# Antibody mutations against ribosomal protein uL29

The target was uL29 from Pseudomonadota, a protein of the large ribosomal subunit.

Target sequence: MKTTDYVKALRGKNAQELNAELEALRKEQFNLRMQKAIGQQNKGSLTRDARKKIARTKTVQRQQQVKAS

Starting antibody Fv: VH: QVQLVQSGAEVKKPGASVKVSCKASGYTFTDYDMHWVRQAPGQGLEWMGRILRTGGLTKYAPRLQDRVTMTRDTSTSTVYMELSSLRSEDTAVYYCARVNYTDGGEMDVWGQGTTVTVSS VL: DVVMTQSPLSLPVTLGQPASISCKSSQSLLHSNGNTYLNWFQQRPGQSPRRLIYKASNRASGVPDRFSGSGSGTDFTLKISRVEAEDVGVYYCMQTLQLPNTFGQGTRLEIK

Computed backbone of the complex, before any changes:
Amino acid sequence: MKTTDYVKALRGKNAQELNAELEALRKEQFNLRMQKAIGQQNKGSLTRDARKKIARTKTVQRQQQVKAS
Amino acid sequence: QVQLVQSGAEVKKPGASVKVSCKASGYTFTDYDMHWVRQAPGQGLEWMGRILRTGGLTKYAPRLQDRVTMTRDTSTSTVYMELSSLRSEDTAVYYCARVNYTDGGEMDVWGQGTTVTVSS
Amino acid sequence: DVVMTQSPLSLPVTLGQPASISCKSSQSLLHSNGNTYLNWFQQRPGQSPRRLIYKASNRASGVPDRFSGSGSGTDFTLKISRVEAEDVGVYYCMQTLQLPNTFGQGTRLEIK
Repeated sequence: MKTTDYVKALRGKNAQELNAELEALRKEQFNLRMQKAIGQQNKGSLTRDARKKIARTKTVQRQQQVKAS
Repeated sequence: QVQLVQSGAEVKKPGASVKVSCKASGYTFTDYDMHWVRQAPGQGLEWMGRILRTGGLTKYAPRLQDRVTMTRDTSTSTVYMELSSLRSEDTAVYYCARVNYTDGGEMDVWGQGTTVTVSS
Repeated sequence: DVVMTQSPLSLPVTLGQPASISCKSSQSLLHSNGNTYLNWFQQRPGQSPRRLIYKASNRASGVPDRFSGSGSGTDFTLKISRVEAEDVGVYYCMQTLQLPNTFGQGTRLEIK
């Protein structure tokens, strides 16, 4: 998914859905670490993508909180 | 063309389980969440639960949470819904539906439905 | 749970005439992010539901412009400006503000 489409989808989410996205992304990071620990190689781009998505999700959460105030 | 193709009709006895598949095509499978909705004969729509696009995280309707399990297989672009301890009131058409948050919307594409009949 | 109430439940309409369907929610569907989490679906006889309207008033791609959604807060309306034979079916509103997502009971539209 293009970055602009991903961010647009985040802005369509409510607070519960944004928290769920963060939980899913953190689980993805954990799974990537576990794959590496047992000798399975994954693409480094997957780890970077997960980190970027977490940062973007937190940014959208912050923007929604400012808007609400 | 975005498409959700579900497995075929099932006839089950009370107490059994059913597992319905939903194969996605025409889009990036890991970009969208999947929801399940059922419709008893002559009745309205009932939301059953959803599985997130990644991480395998699920949320189920409270009425069903003890009996329903949803899983994803990214390698086959397929989502599964399993309902256990079937009862006659579980007779329904079961739909998978993709969720598109960019439209702020929900369920923008639906599967064709899978009829599950529970009879003694 | 958010309760969604539709009226009427049965709507006989003459071809070419307008139709209006009401949907009321037990709490506001407006979120602090500015979105209103109300959708409308059409289910033709023997078919899967299809999305008509999202965010209360936005027409989904491929939906004819004779369909429109309006309303805010707890009161919503789906309008069909001129009913055609292909519009026969059941119409549902659905809220997605919170889980579980919940549907109205449905409004059966028929040609009289």

The site spanned helical surfaces and the loop at target K13 and N14. The heavy chain initially lay against target A9, A20, A24 and their charged neighbours, while the light chain hydrogen-bonded to the backbone from R11 to N14 and reached Q64 and A68. Numbering is sequential along each chain.

All structures and binding outcomes here were computational predictions, and none was measured. Each mutant was compared with its template, the best design up to that point.

## Heavy-chain D31->N and light-chain N35->D

This mutant was inferior by the score. In the template, heavy-chain D31 rested against target M1, and light-chain N35 hydrogen-bonded to the backbone of target R11. Aspartate lacks asparagine's side-chain donor, which may have mattered, but the mutant could not be placed reliably and neither mutation was tested alone.

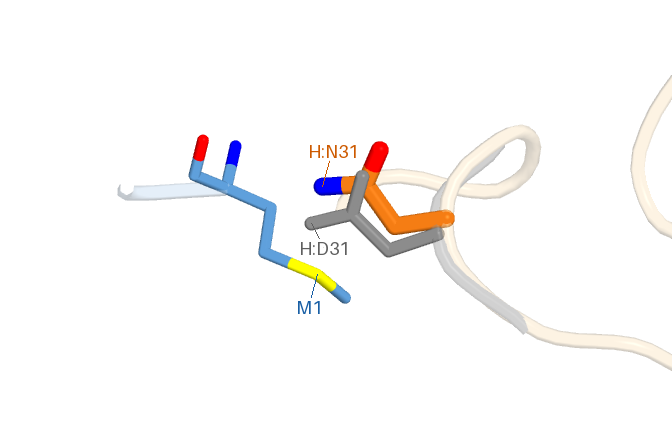
Heavy-chain D31->N beside target M1, with the old side chain gray, the new one orange and the target blue. Here and below, any dashes link polar atoms that lie close in one sampled model; the text counts only contacts that most of the models share.

## Heavy-chain D31->L and light-chain N35->S

Computed binding went down. Leucine offered a hydrophobic partner for target M1, while serine may have been too short to reach the R11 backbone. Without a dependable pose, both ideas remained conjecture.

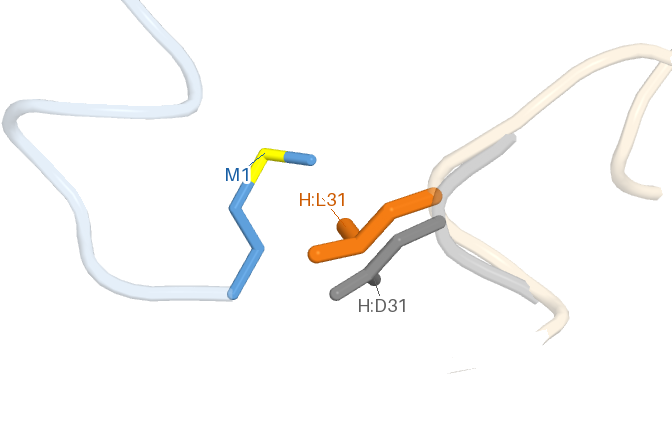
Heavy-chain D31->L near target M1, overlaid on the template's pose.

## Light-chain S32->V and N33->L

The modelled interaction got weaker. Light-chain S32 had touched target A68, while N33 had hydrogen-bonded to the target K13 backbone and leaned on Q64. The new geometry was uncertain, but hydrocarbon side chains cannot form hydrogen bonds and plausibly suited this polar patch poorly.

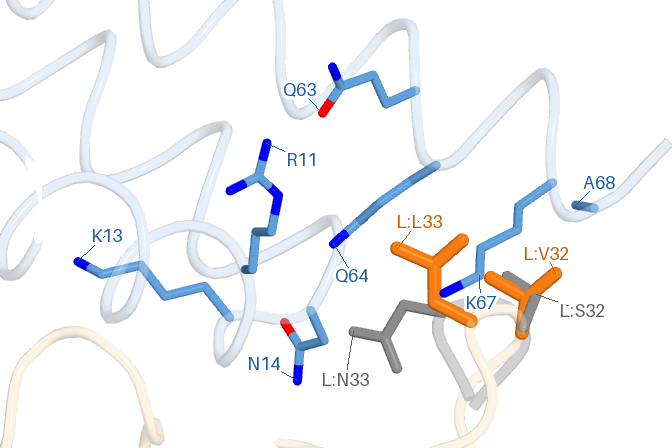
Light-chain S32->V and N33->L overlaid on the template's pose, near target K13, Q64 and A68.

## Heavy-chain G55->N

This mutation lowered computed binding. The backbone of heavy-chain G55 had hydrogen-bonded to target K27. No trustworthy pose emerged, though the turn may have depended on glycine's small size or backbone freedom.

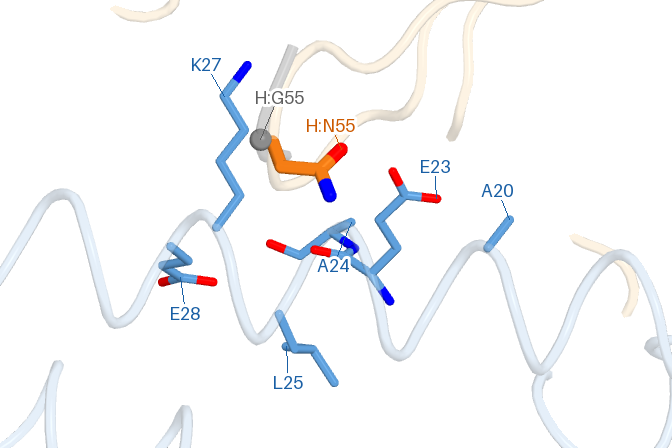
Heavy-chain G55->N overlaid on the template's pose, near target A24, K27 and E28.

## Light-chain N33->H and Q98->Y

The pair proved inferior by the score. It replaced the light-chain amide that bonded to the target K13 backbone, along with a glutamine that only grazed target N14 and Q16. Either ring might have fitted badly, but the prediction was too uncertain to tell.

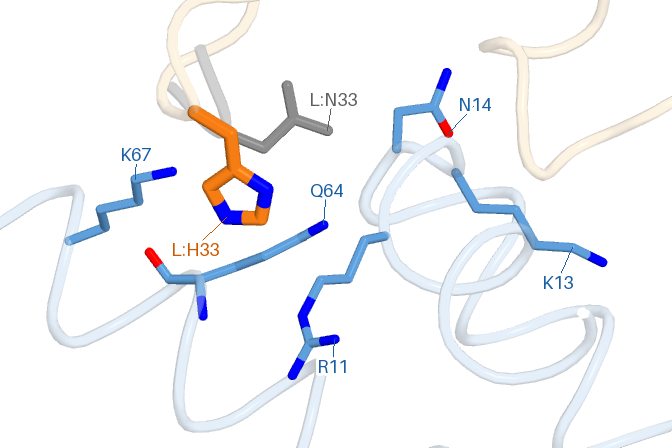
Light-chain N33->H overlaid on the template's pose, near target R11, K13 and Q64.

## Heavy-chain G55->R

The modelled interaction weakened. Arginine put bulk and positive charge at a position beside target K27, and its contacts were unresolved. Because neutral asparagine had also lost, giving up glycine seemed a likelier cause than repulsion alone.

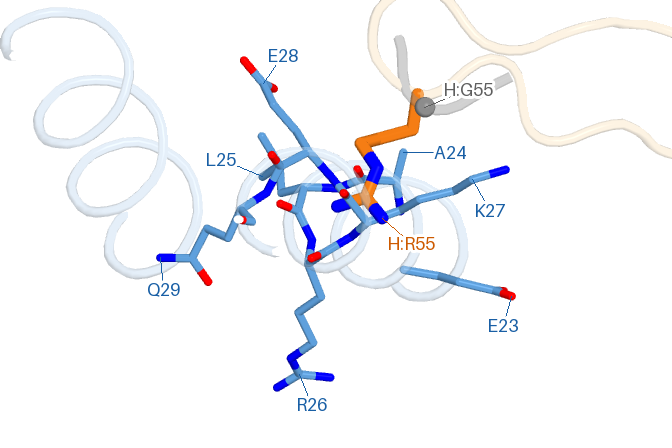
Heavy-chain G55->R overlaid on the template's pose, near target E23, K27 and E28.

## Light-chain N33->Q

Computed binding fell. Glutamine kept the amide that had bonded to the target K13 backbone but held it one carbon farther out. Although no reliable pose confirmed it, this suggested that reach mattered as well as polarity.

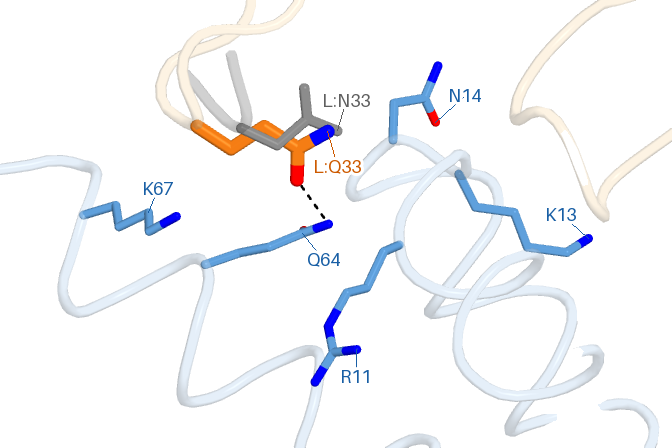
Light-chain N33->Q with target R11, K13 and Q64.

## Light-chain Q98->H

By the score, this mutant was inferior. Light-chain Q98 had merely brushed target N14 and Q16, and histidine's placement was uncertain, so the contacts did not explain the loss.

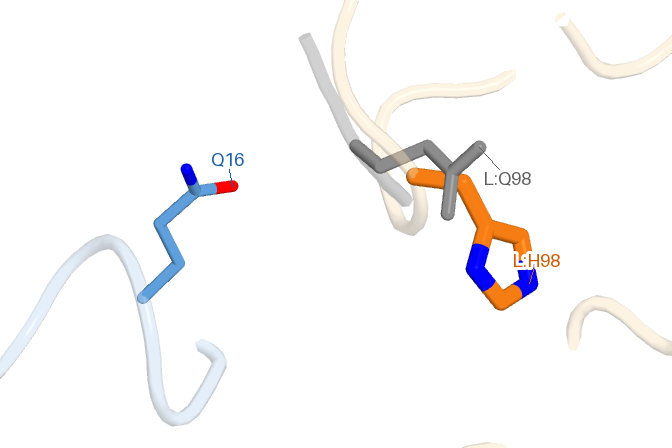
Light-chain Q98->H beside target Q16.

## Heavy-chain R53->L and Y101->F

Computed binding went down, leaving the starting design as the template. Heavy-chain R53 had formed a salt bridge with target E21 while lying near the like-charged target K53. Heavy-chain Y101 had rested on target A9, K13 and E17. The mutant gave up both a charge and a hydroxyl, and its unresolved pose could not separate their effects.

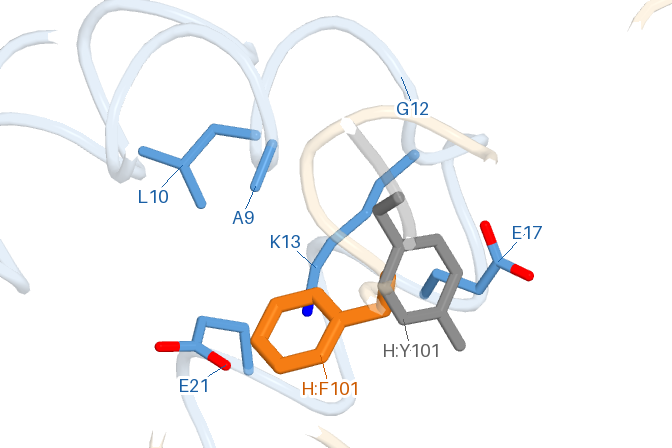
Heavy-chain Y101->F overlaid on the template's pose, near target A9, K13 and E17.

## Heavy-chain G56->Y

The modelled interaction got stronger, and this mutant became the template. Glycine had made no lasting contact, whereas tyrosine lay across target A24, K27 and E28. Its ring probably helped by covering the small alanine and the hydrocarbon stems of the charged residues.

Nearby, heavy-chain Y32, T54 and L57 gained contact with target M1, A24 and A20, respectively. Heavy-chain L52 left target A20, and G55 lost its hydrogen bond to target K27, so that bond appeared dispensable.

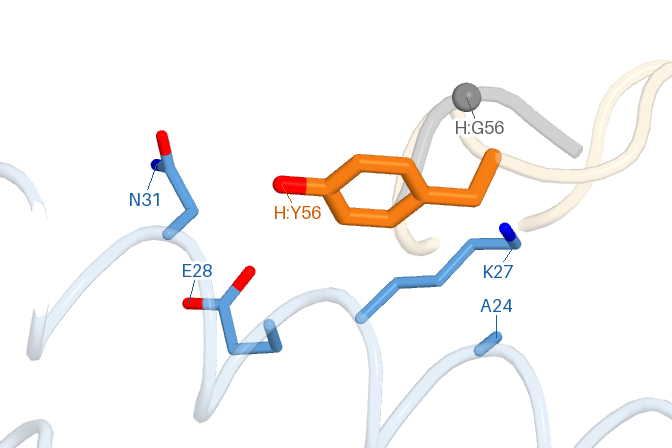
Heavy-chain G56->Y with target A24, K27, E28 and N31.

## Heavy-chain L57->A and Y101->F

Computed binding dropped sharply. Heavy-chain L57 had covered target A20, E23, A24 and K27, while Y101 had still met target A9, K13 and E17. Alanine may have left too much of the helix uncovered, but the pose was unreliable and the lost tyrosine hydroxyl could have contributed.

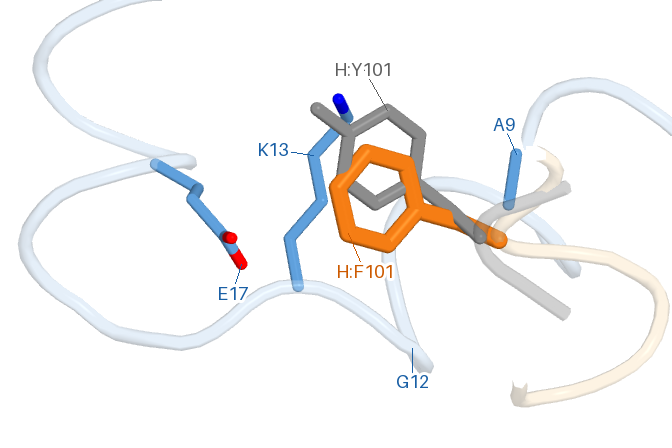
Heavy-chain Y101->F with target A9, G12, K13 and E17.

## Heavy-chain R53->G and light-chain H31->W

This mutant was superior by the score, and both mutations were carried forward. Light-chain W31 kept histidine's contact with target N14, extended to A15 and hydrogen-bonded to Q64, as suits a broad ring bearing an NH donor.

Heavy-chain G53 gave up the salt bridge to target E21 but also removed a positive charge near target K53. Heavy-chain T54 now hydrogen-bonded to E21 and L52 returned to target A20, while Y32 lost target M1 and Y56 lost target A24 and K27. Either mutation could have driven the gain.

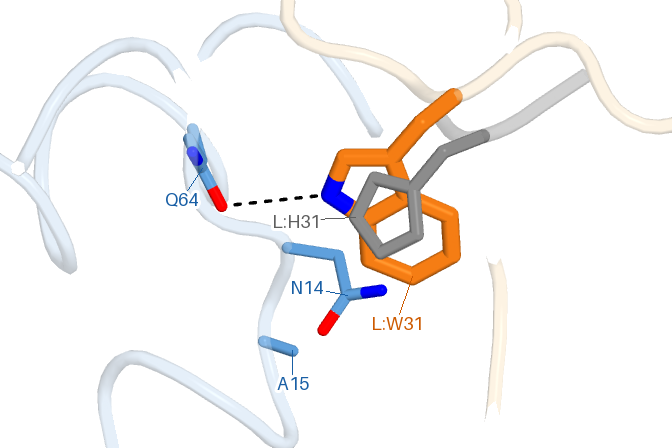
Light-chain H31->W with target N14, A15 and Q64.

## Heavy-chain L57->V

Computed binding went up, and valine joined the template. It kept leucine's contacts with target E23 and A24 but released A20. Heavy-chain Y56 settled back onto target A24 and K27, adding a backbone hydrogen bond to K27, while heavy-chain T54 lost target E21 and A24. Valine perhaps made room for the tyrosine while retaining coverage that alanine could not supply.

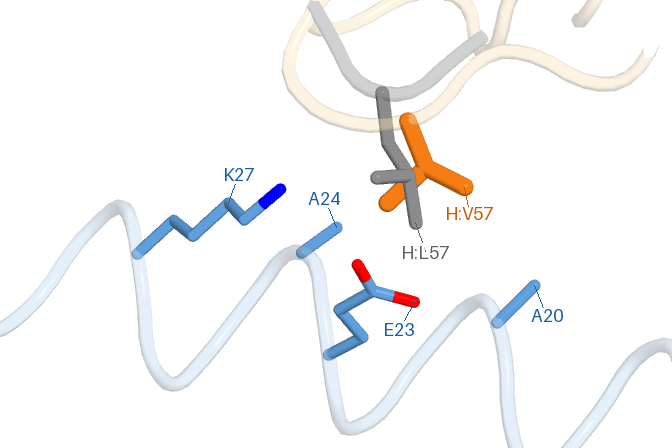
Heavy-chain L57->V with target A20, E23, A24 and K27.

## Heavy-chain G53->R and Y101->F

The modelled interaction was essentially unchanged, so the template stayed. Arginine restored the salt bridge to target E21. Phenylalanine kept target A9 and K13, exchanged E17 for Y6 and E21, and made a backbone hydrogen bond to K13, while heavy-chain T102 lost target K8. The added contacts brought no net predicted benefit.

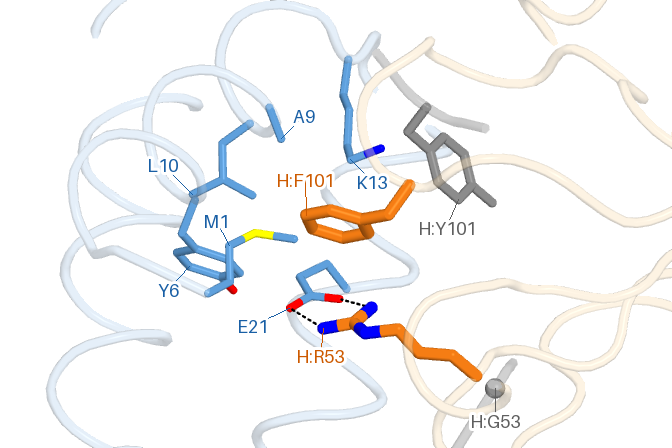
Heavy-chain G53->R and Y101->F near target Y6, K13 and E21, with the template overlaid on the mutant's pose.

## Heavy-chain Y101->F and E106->S

The mutant was superior by the score, and both mutations were kept. Heavy-chain F101 met target A9, K13 and E17 just as tyrosine had, and heavy-chain T102 lost target K8 and A9. Neither glutamate nor serine at 106 held a persistent contact, so the contacts did not explain the gain. Relief of repulsion was possible, since heavy-chain E106 had been near target E17 in the starting design.

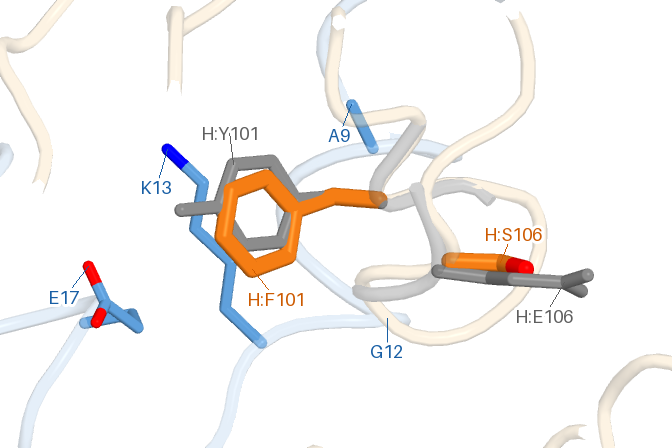
Heavy-chain Y101->F and E106->S with target A9, K13 and E17.

## The final design and what the predictions favored

That last mutant was the best overall, far superior to the start by the score, and its interface was confidently predicted. It carried heavy-chain R53->G, G56->Y, L57->V, Y101->F and E106->S, plus light-chain H31->W.

Final sequence: VH: QVQLVQSGAEVKKPGASVKVSCKASGYTFTDYDMHWVRQAPGQGLEWMGRILGTGYVTKYAPRLQDRVTMTRDTSTSTVYMELSSLRSEDTAVYYCARVNFTDGGSMDVWGQGTTVTVSS VL: DVVMTQSPLSLPVTLGQPASISCKSSQSLLWSNGNTYLNWFQQRPGQSPRRLIYKASNRASGVPDRFSGSGSGTDFTLKISRVEAEDVGVYYCMQTLQLPNTFGQGTRLEIK

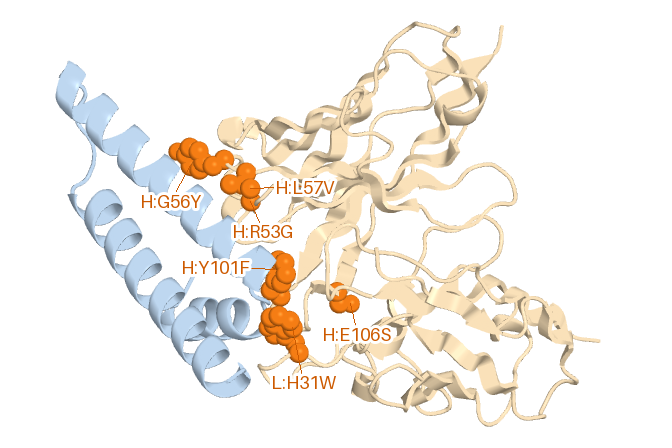
The final complex, with the target pale blue, the binder pale orange and side chains differing from the start as orange spheres.

On the heavy chain, the predictions favored aromatic and compact hydrophobic side chains against the target's helices. The clearest cases were Y56 over target A24, K27 and E28, with a hydrogen bond to N31, and V57 against target E23 and A24. Heavy-chain L52 covered target A20, an aromatic ring at 101 covered target A9 and K13, and R50 formed a salt bridge with target E17. A salt bridge to target E21 was not required.

On the light chain, they favored well-placed hydrogen bonds. N33, N35 and Y37 held the target backbone from R11 to K13, and the backbones of L97 and L99 engaged target N14 and Q16. Light-chain W31 linked target N14 and Q64, though its benefit was seen only in a paired mutant.

The predictions argued against replacing heavy-chain G55, lengthening light-chain N33 or putting histidine at light-chain 98. On the less certain evidence of paired mutations, they also disfavored altering light-chain N35 or trimming heavy-chain 57 to alanine.